# Minibinder substitutions against a Phocaeicola tetratricopeptide repeat protein

The target was a tetratricopeptide repeat family protein from Phocaeicola.

Target sequence: MQADNQPIYTQLEGDILFAMKKYPEAYAAYEKVNQSSIASAATFYSAAKTKQLIEGTDMNEVIALMDSAVARFTKPYTSEAAPYFYERAEIKAQTGKYREAVIDYDTFYDAIGGRVTAAFYLQREQAEIQCKMYQQAINDINKAVEMTPEDVAMWVEKGSVHLRVGQHNEAIEALEKAISLDPKAAAAYRMLGYCQIQLKKQRSLCKFCQSKRTGR

Starting binder sequence: GMSLEELIEKLLKQAKESGMDFEEYIEFYKELGKIIYNAGSKETFKLFVKVLAREFREEGYDITEEEVEDELLEAVEKEYEKYIEDEDED

This is the structural model for those sequences.
């Protein structure tokens, strides 16, 4: 009676509306909760998750809700804060803010003491590629294949990143490993063929340069 | 006023009356349990389990609160947790 339970009831109504997939109504409920005394990182996250599911949403507004969620924590960040940085990184990557996403992925990594899976290294690698952080992407995919050496998709991705940076011999090595694990890996064969063509062109240019140097 | 348990019960009845078929209702209560577990208090989650188990028993199922809780916890998933390595892997 003396405690005002209205925000708690509004949160439950939002939760039910969300589970019924009534996202605009759920969002309106969560926004009221976020203006109340029970606002928390979790309630800002609920609003952000809901808003993402509303067609036509300005994703910068979703990021702003995640900014409010992470603001509830102070450095040094621990495992309690980690999920909010991970989710903000995912949202930033979806909106093309790849460098900012990598920063949030790094914060997640540090908050859990670096105890990550191969799947994390792949996720960060994909964002790193999009903002042209190629050496970091190579480091991350190398860790992923070390952790899961039988995962064909990881070897194909390693080949892909080396191909993107013009490291054709390294790409061939990774793609041959992928093919040894799955002889039906069509993407690996296509990339391998491209690498072999590029190496032939490189050898031809070298022969031309050597002939010209000798004055023939 | 209305207790939190009574509110949960009322809202679940309203959701069922919205016209969900059986499969939609299963998806609904698992999603709701996930949301309450991740964002709500431990007290709220316990009340949700209690109300849901009572509802199933009223429908004739021989099920305990513990069995309902176990099913909901199996459905709980946080996307980021698949990126965290278990401490016991060494």
């Amino acid at each position: 009676m003396q405690a005002d339970n209205q925000p708690i009831y509004t949160q439950l109504e939002g939760d039910i509306l969300f589970a019924m997939k009534k996202y605009p109504e759920a969002y309106a409920a969560y926004e009221k909760v976020n203006q109340s005394s029970i606002a928390s990182a979790a309630t800002f996250y609920s609003a952000a998750k809901t808003k993402q599911l509303i067609e036509g949403t300005d994703m910068n507004e979703v990021i702003a809700l995640m900014d409010s969620a992470v603001a509830r924590f102070t450095k040094p960040y621990t495992s309690e804060a980690a999920p909010y940085f991970y989710e903000r990184a995912e949202i930033k990557a979806q909106t093309g803010k790849y460098r900012e996403a990598v920063i949030d992925y790094d914060t997640f990594y540090d908050a859990i003491g670096g105890r990550v899976t191969a799947a994390f290294y792949l996720q960060r690698e994909q964002a790193e590629i999009q903002c042209k952080m190629y050496q970091q992407a190579i480091n991350d995919i190398n860790k992923a294949v070390e952790m899961t050496p039988e995962d064909v998709a990881m070897w194909v991705e390693k080949g892909s990143v080396h191909l993107r940076v013009g490291q054709h011999n390294e790409a061939i090595e990774a793609l041959e490993k992928a093919i040894s694990l799955d002889p039906k890996a069509a993407a690996a064969y296509r990339m391998l063929g491209y690498c072999q063509i590029q190496l032939k062109k490189q050898r031809s240019l070298c022969k031309f340069c050597q002939s010209k140097r000798t004055g023939r | 006023g209305m207790s939190l348990e009574e509110l949960i019960e009322k809202l679940l009845k309203q959701a069922k009356e919205s016209g969900m078929d059986f499969e939609e209702y299963i998806e609904f209560y698992k999603e709701l349990g996930k949301i309450i577990y991740n964002a709500g208090s431990k007290e709220t989650f316990k009340l949700f389990v209690k109300v849901l188990a009572r509802e199933f028993r009223e429908e004739g199922y021989d099920i305990t609160e513990e069995e309902v809780e176990d099913e909901l916890l199996e459905a709980v998933e946080k996307e980021y947790e698949k990126y965290i390595e278990d401490e016991d892997e060494d």

All structures and outcomes below came from computed models of the complex, and none was measured.

## 1. A15→R

With A15→R, the modelled interface deteriorated sharply. The binder's alanine, in helix 1, had rested against target M20, whereas arginine found no lasting partner. A long, charged side chain probably suited this small nonpolar contact poorly. The starting design remained the baseline.

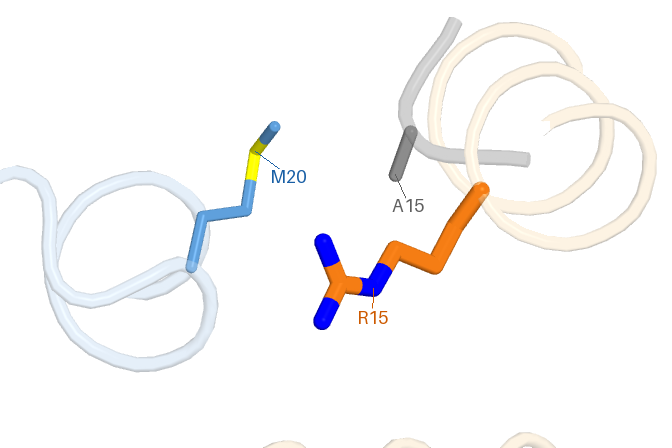
Binder A15→R near target M20, with the old side chain in gray, the new one in orange and the target's residues in blue. These views use one predicted model apiece and draw its polar contacts as dashes; some don't hold up in repeat predictions, and the text doesn't count them.

## 2. M2→R/E27→D

Predicted binding was essentially unchanged by M2→R/E27→D. Binder loop residue 2 made a backbone hydrogen bond to target Y9 as either methionine or arginine, which may explain why its side chain mattered little. At position 27 in helix 2, neither acid engaged the target consistently. The pair was not kept.

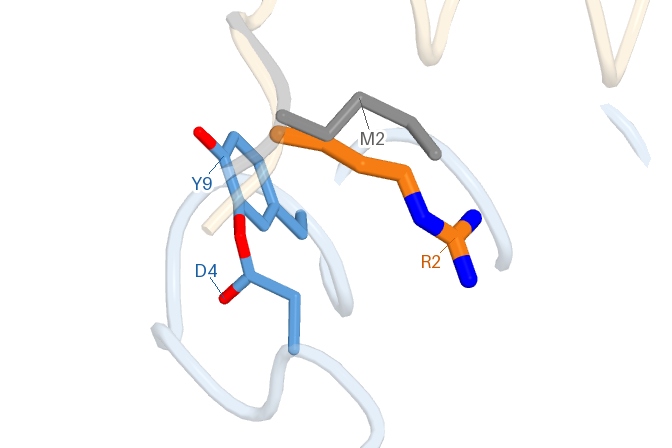
Binder M2→R with target D4 and Y9.

## 3. L32→Q/E85→L

The L32→Q/E85→L mutant came out far behind in the prediction. In the baseline, L32 of binder helix 2 lay against target D15, I16 and A19, while E85 in the binder's tail shared a backbone-to-backbone hydrogen bond with target R115. The mutant could not be placed reliably, so its contacts were unknown. A polar amide in a largely nonpolar patch was a plausible cost, but the effects of the two substitutions could not be separated.

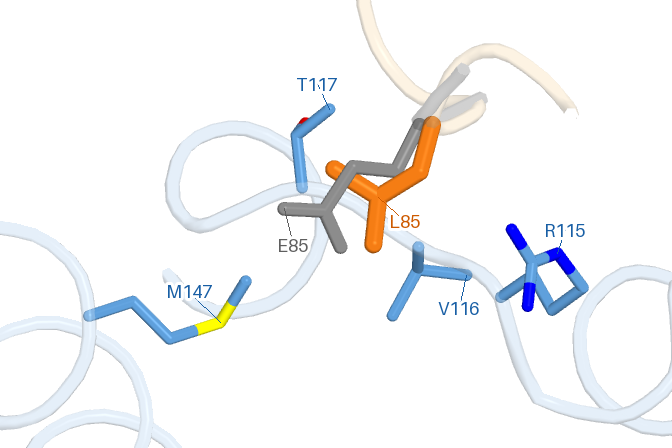
Binder E85→L with target R115, V116, T117 and M147.

## 4. L4→D

L4→D was predicted to be very harmful. The leucine in binder helix 1 had leaned on target Y9, and with aspartate no dependable binding arrangement emerged. A short carboxylate offers little nonpolar surface to an aromatic ring and is costly to remove from water, which likely contributed.

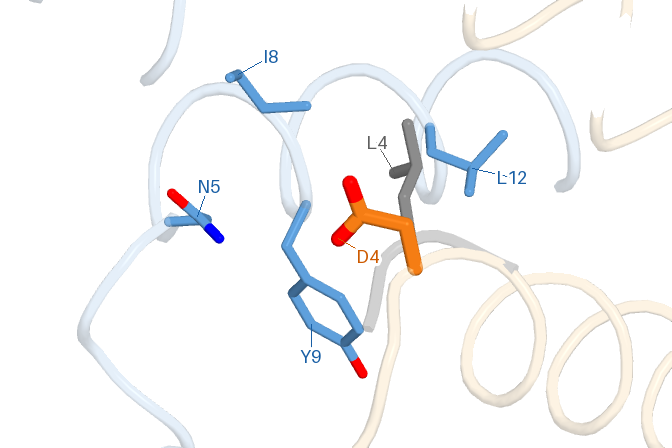
Binder L4→D among target N5, I8, Y9 and L12.

## 5. E87→L

The mutant carrying E87→L was expected to be a much weaker binder. The glutamate in the binder's tail had lain along target R115 and formed a salt bridge with it. Leucine cannot pair with that charge, and the binder's position became uncertain. An acid seemed to suit this spot better than a hydrophobic group, though the missing salt bridge alone might not explain so large a drop.

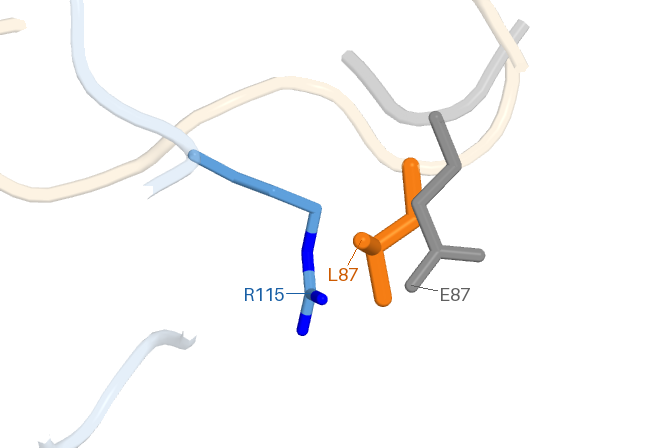
Binder E87→L beside target R115.

## 6. L32→I

Predicted binding was greatly reduced by L32→I. Binder L32 had fitted against target D15, I16 and A19, but its isomer gave no trustworthy complex. Isoleucine has the same size and similar hydrophobicity, yet branches closer to the backbone. The result suggested that side-chain shape mattered here, beyond nonpolar character.

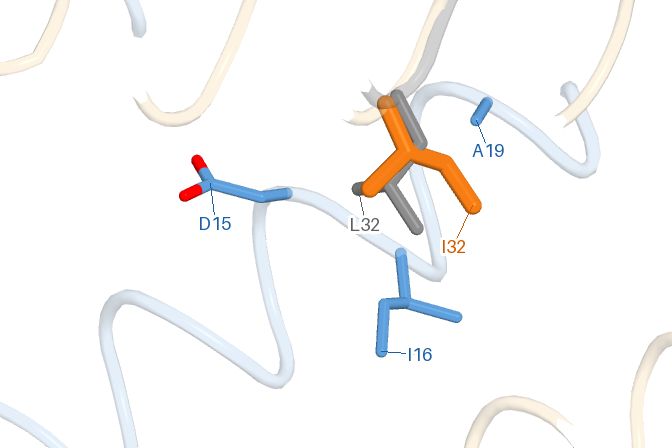
Binder L32→I facing target D15, I16 and A19.

## 7. F28→V/L32→Y

The modelled interface deteriorated severely with F28→V/L32→Y. These residues, a turn apart on binder helix 2, had together covered target D15, I16, A19 and M20. Shrinking one and enlarging the other may have spoiled their fit to the target helix. The prediction settled on no clear placement, and neither substitution could be blamed individually.

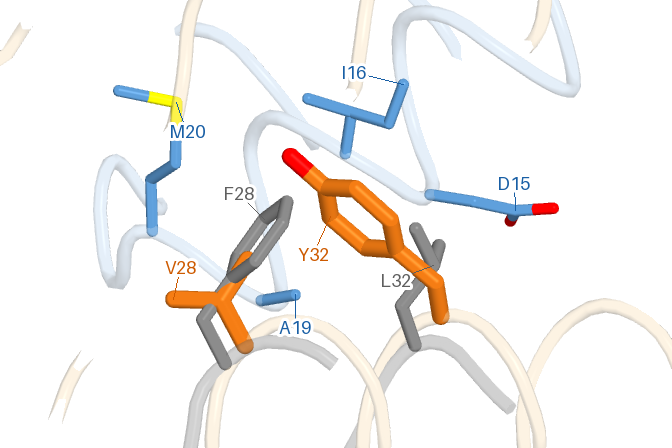
Binder F28→V/L32→Y, with the mutant laid onto the earlier design's pose, near target D15, I16, A19 and M20.

## 8. F28→V

On its own, F28→V also came out far behind in the prediction. The binder's phenylalanine had spanned target I16, A19 and M20, while valine reached only A19. The ring's reach across this hydrophobic patch appeared important, since removing it did heavy damage even with binder L32 intact.

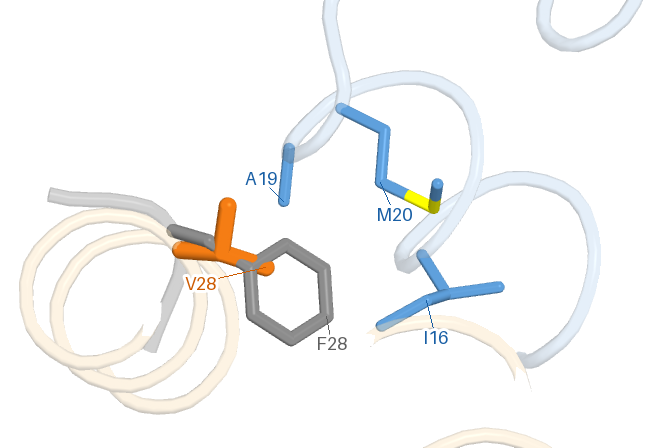
Binder F28→V with target I16, A19 and M20.

## 9. E27→W/I35→V

E27→W/I35→V was predicted to be harmful. On binder helix 2, tryptophan gained a contact with target K21, where glutamate had made no stable one. Valine still met target D15 and F18, as isoleucine had. The contacts therefore did not explain the decline, and either substitution could have caused it.

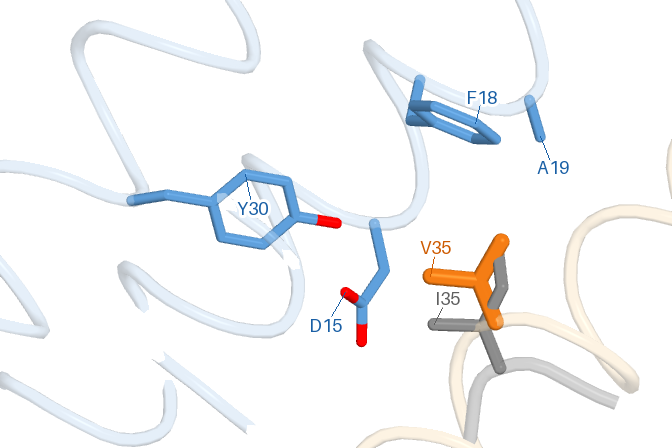
Binder I35→V near target D15, F18, A19 and Y30.

## 10. Y80→R

Y80→R left predicted binding about the same. The tyrosine in binder helix 4 had touched target P83, Y86 and F108, and arginine held none of them. Elsewhere, binder E31 gained a salt bridge to target K49. Either that offset the loss or the tyrosine had contributed little. The substitution was not carried forward.

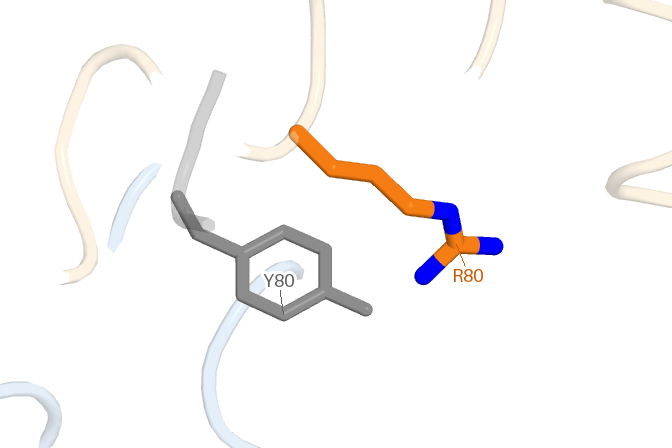
Binder Y80→R, with the old binder laid onto the new pose and no target residue close enough to draw.

## 11. E79→Q

E79→Q was predicted to be harmless but brought no gain. Both side chains at this binder helix 4 position only grazed target Y86. In the tail, binder E85 came to rest against target R115, while binder E87 lost its salt bridge to that arginine, suggesting that the bridge itself was dispensable. The baseline was still the starting design.

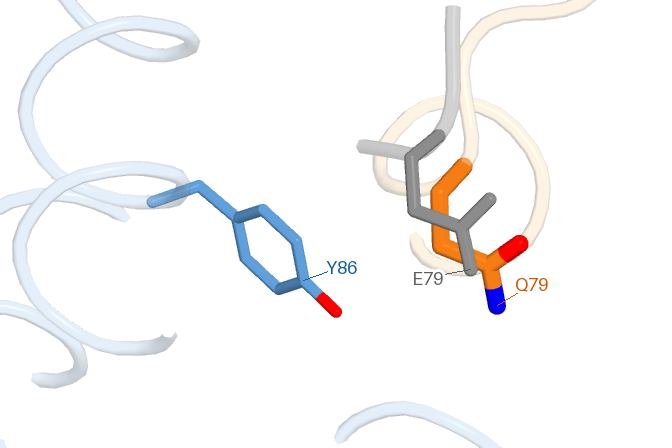
Binder E79→Q beside target Y86.

## 12. E85→P

The modelled interface improved with E85→P, and this mutant became the baseline. The binder's glutamate had made a main-chain hydrogen bond to target R115, whereas proline nestled against the target loop at R115, V116 and T117. Proline has no backbone NH to donate, but its ring offers nonpolar surface and restricts the chain, which may have steadied the tail against the loop.

The gain came despite losses nearby: binder Y80 left target P83 and Y86, and binder Y83 gave up its backbone hydrogen bond with target T117.

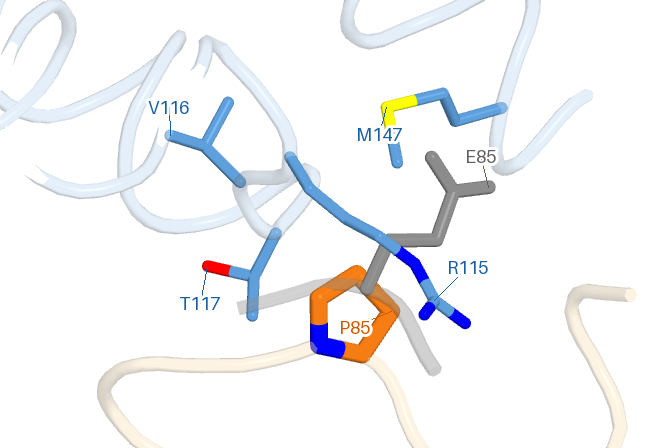
Binder E85→P with target R115, V116, T117 and M147.

## 13. F28→V

Repeated on the baseline containing P85, F28→V was again expected to give a far weaker binder. As before, valine kept target A19 but lost I16 and M20. The altered tail evidently could not make up for the missing ring in binder helix 2.

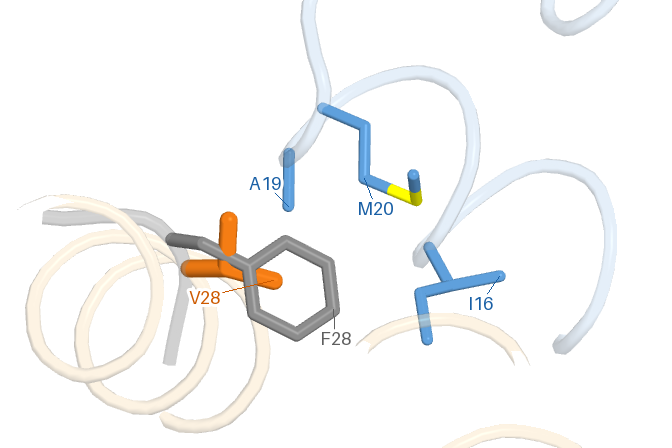
Binder F28→V opposite target I16, A19 and M20.

## 14. L11→N

L11→N reduced predicted binding. Leucine in binder helix 1 had contacted target L12, E13 and I16, and asparagine retained only I16. Binder A15 and M20 both lost touch with target M20, although binder L4 picked up target L12 and binder L32 picked up target A19. The polar amide probably covered this mostly hydrophobic stretch less well and let the neighbouring packing shift. L11 was retained.

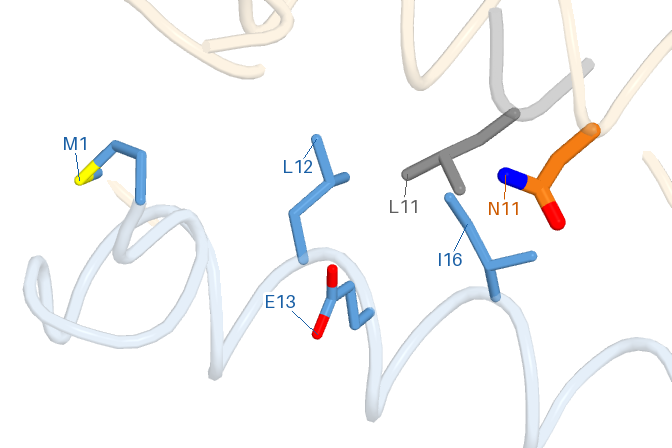
Binder L11→N with target M1, L12, E13 and I16.

## 15. L4→M/G40→Y

The L4→M/G40→Y mutant came out ahead in the prediction, and both substitutions joined P85 in the baseline. Methionine kept leucine's contact with target Y9 and added I8. In the binder loop after helix 2, glycine had only brushed target Q11. Tyrosine there lay against target I8, Q11, L12 and D15, and hydrogen-bonded to D15 and the backbone of L12. Binder A39 lost a backbone hydrogen bond to target Q11.

A ring tipped with a hydroxyl seemed well matched to this mixed nonpolar and polar surface. Neither substitution was tried alone, however, so the gain belonged to the pair.

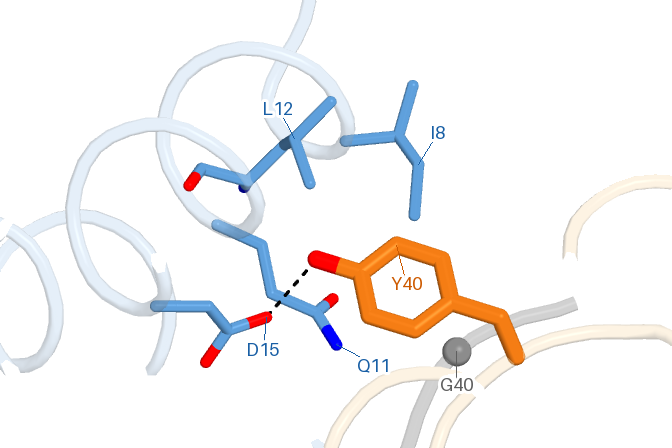
Binder G40→Y among target I8, Q11, L12 and D15.

## 16. L32→A/I84→F

With L32→A/I84→F, the design was expected to be a weaker binder than the baseline. Binder L32 had pressed against target D15 and I16, while alanine scarcely reached I16 and A19. In the binder's tail, I84 had only skimmed target I112, R115 and T117, and phenylalanine made firmer contact with I112. Binder M4 also gained a backbone hydrogen bond to target Y9, and binder Y40 bonded to the backbone of target Q11.

Lost packing at position 32 may have outweighed these additions, in keeping with the earlier mutants there, but a cost from F84 could not be excluded.

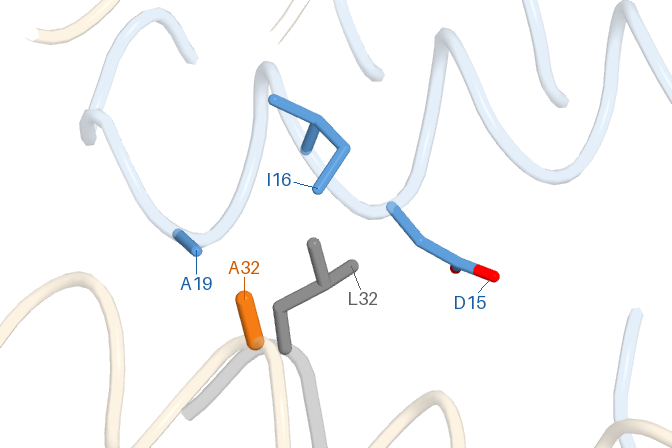
Binder L32→A facing target D15, I16 and A19.

## 17. K82→G/I84→L

K82→G/I84→L came out behind in the prediction. K82 in binder helix 4 had rested on target Y86 and formed a salt bridge with target E87, and glycine kept neither interaction. Leucine at 84 traded isoleucine's glancing contacts for packing against target P83 and Y86, while binder Y83 lost its contact with target P83 and its hydrogen bond to target E87. Binder M4 and Y40 gained the same hydrogen bonds as in the previous mutant.

The lost charge pair, glycine's tendency to loosen helices or displacement of Y83 by leucine could each have contributed. Neither substitution was kept.

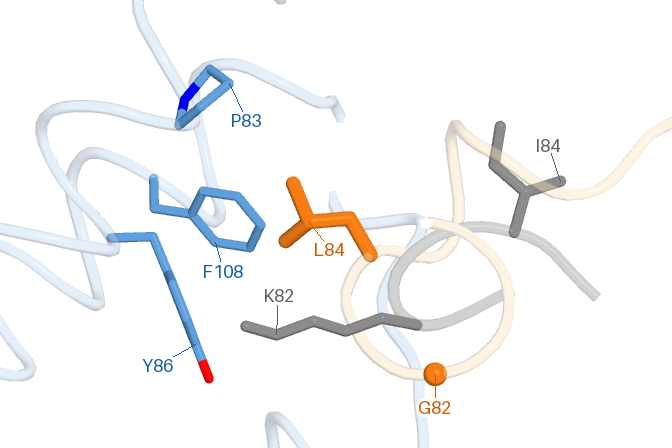
Binder K82→G/I84→L, with the old binder laid onto the new pose, near target P83, Y86 and F108.

## The final design

The best design carried L4→M/G40→Y/E85→P. It was expected to be a stronger binder than the starting design, and its interface was modelled with confidence.

Final binder sequence: GMSMEELIEKLLKQAKESGMDFEEYIEFYKELGKIIYNAYSKETFKLFVKVLAREFREEGYDITEEEVEDELLEAVEKEYEKYIPDEDED

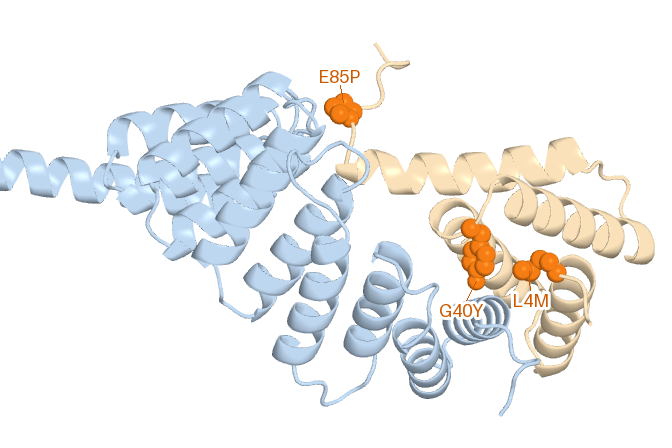
The whole final complex, with the target in pale blue, the binder in pale orange and the side chains that differ from the start as orange spheres.

## What the predictions favored

The predictions chiefly favored hydrophobic coverage of the target helix running from I8 to M20. On the binder, that meant a large ring at F28, leucines at 11 and 32, and a small residue at A15. Position 4 suited leucine or methionine against target Y9. Methionine there was favored together with tyrosine at 40, which supplied both packing and hydrogen bonds around target L12 and D15.

At the second patch, proline at binder position 85 was favored against the target loop from R115 to T117, and glutamate at binder position 87 was preferred to leucine. Binder K82 and Y83 met target Y86 and E87 in the final model, though their individual contributions were not isolated. Binder positions 2, 79 and 80 tolerated the substitutions tried, as did position 27 with aspartate.

The predictions argued against charged or polar replacements in the binder's nonpolar face (aspartate at 4, asparagine at 11, arginine at 15), against shrinking F28, and against reshaping L32, even to isoleucine. Added contacts at positions 27 or 84 brought no net predicted benefit when an existing interface side chain was trimmed at the same time.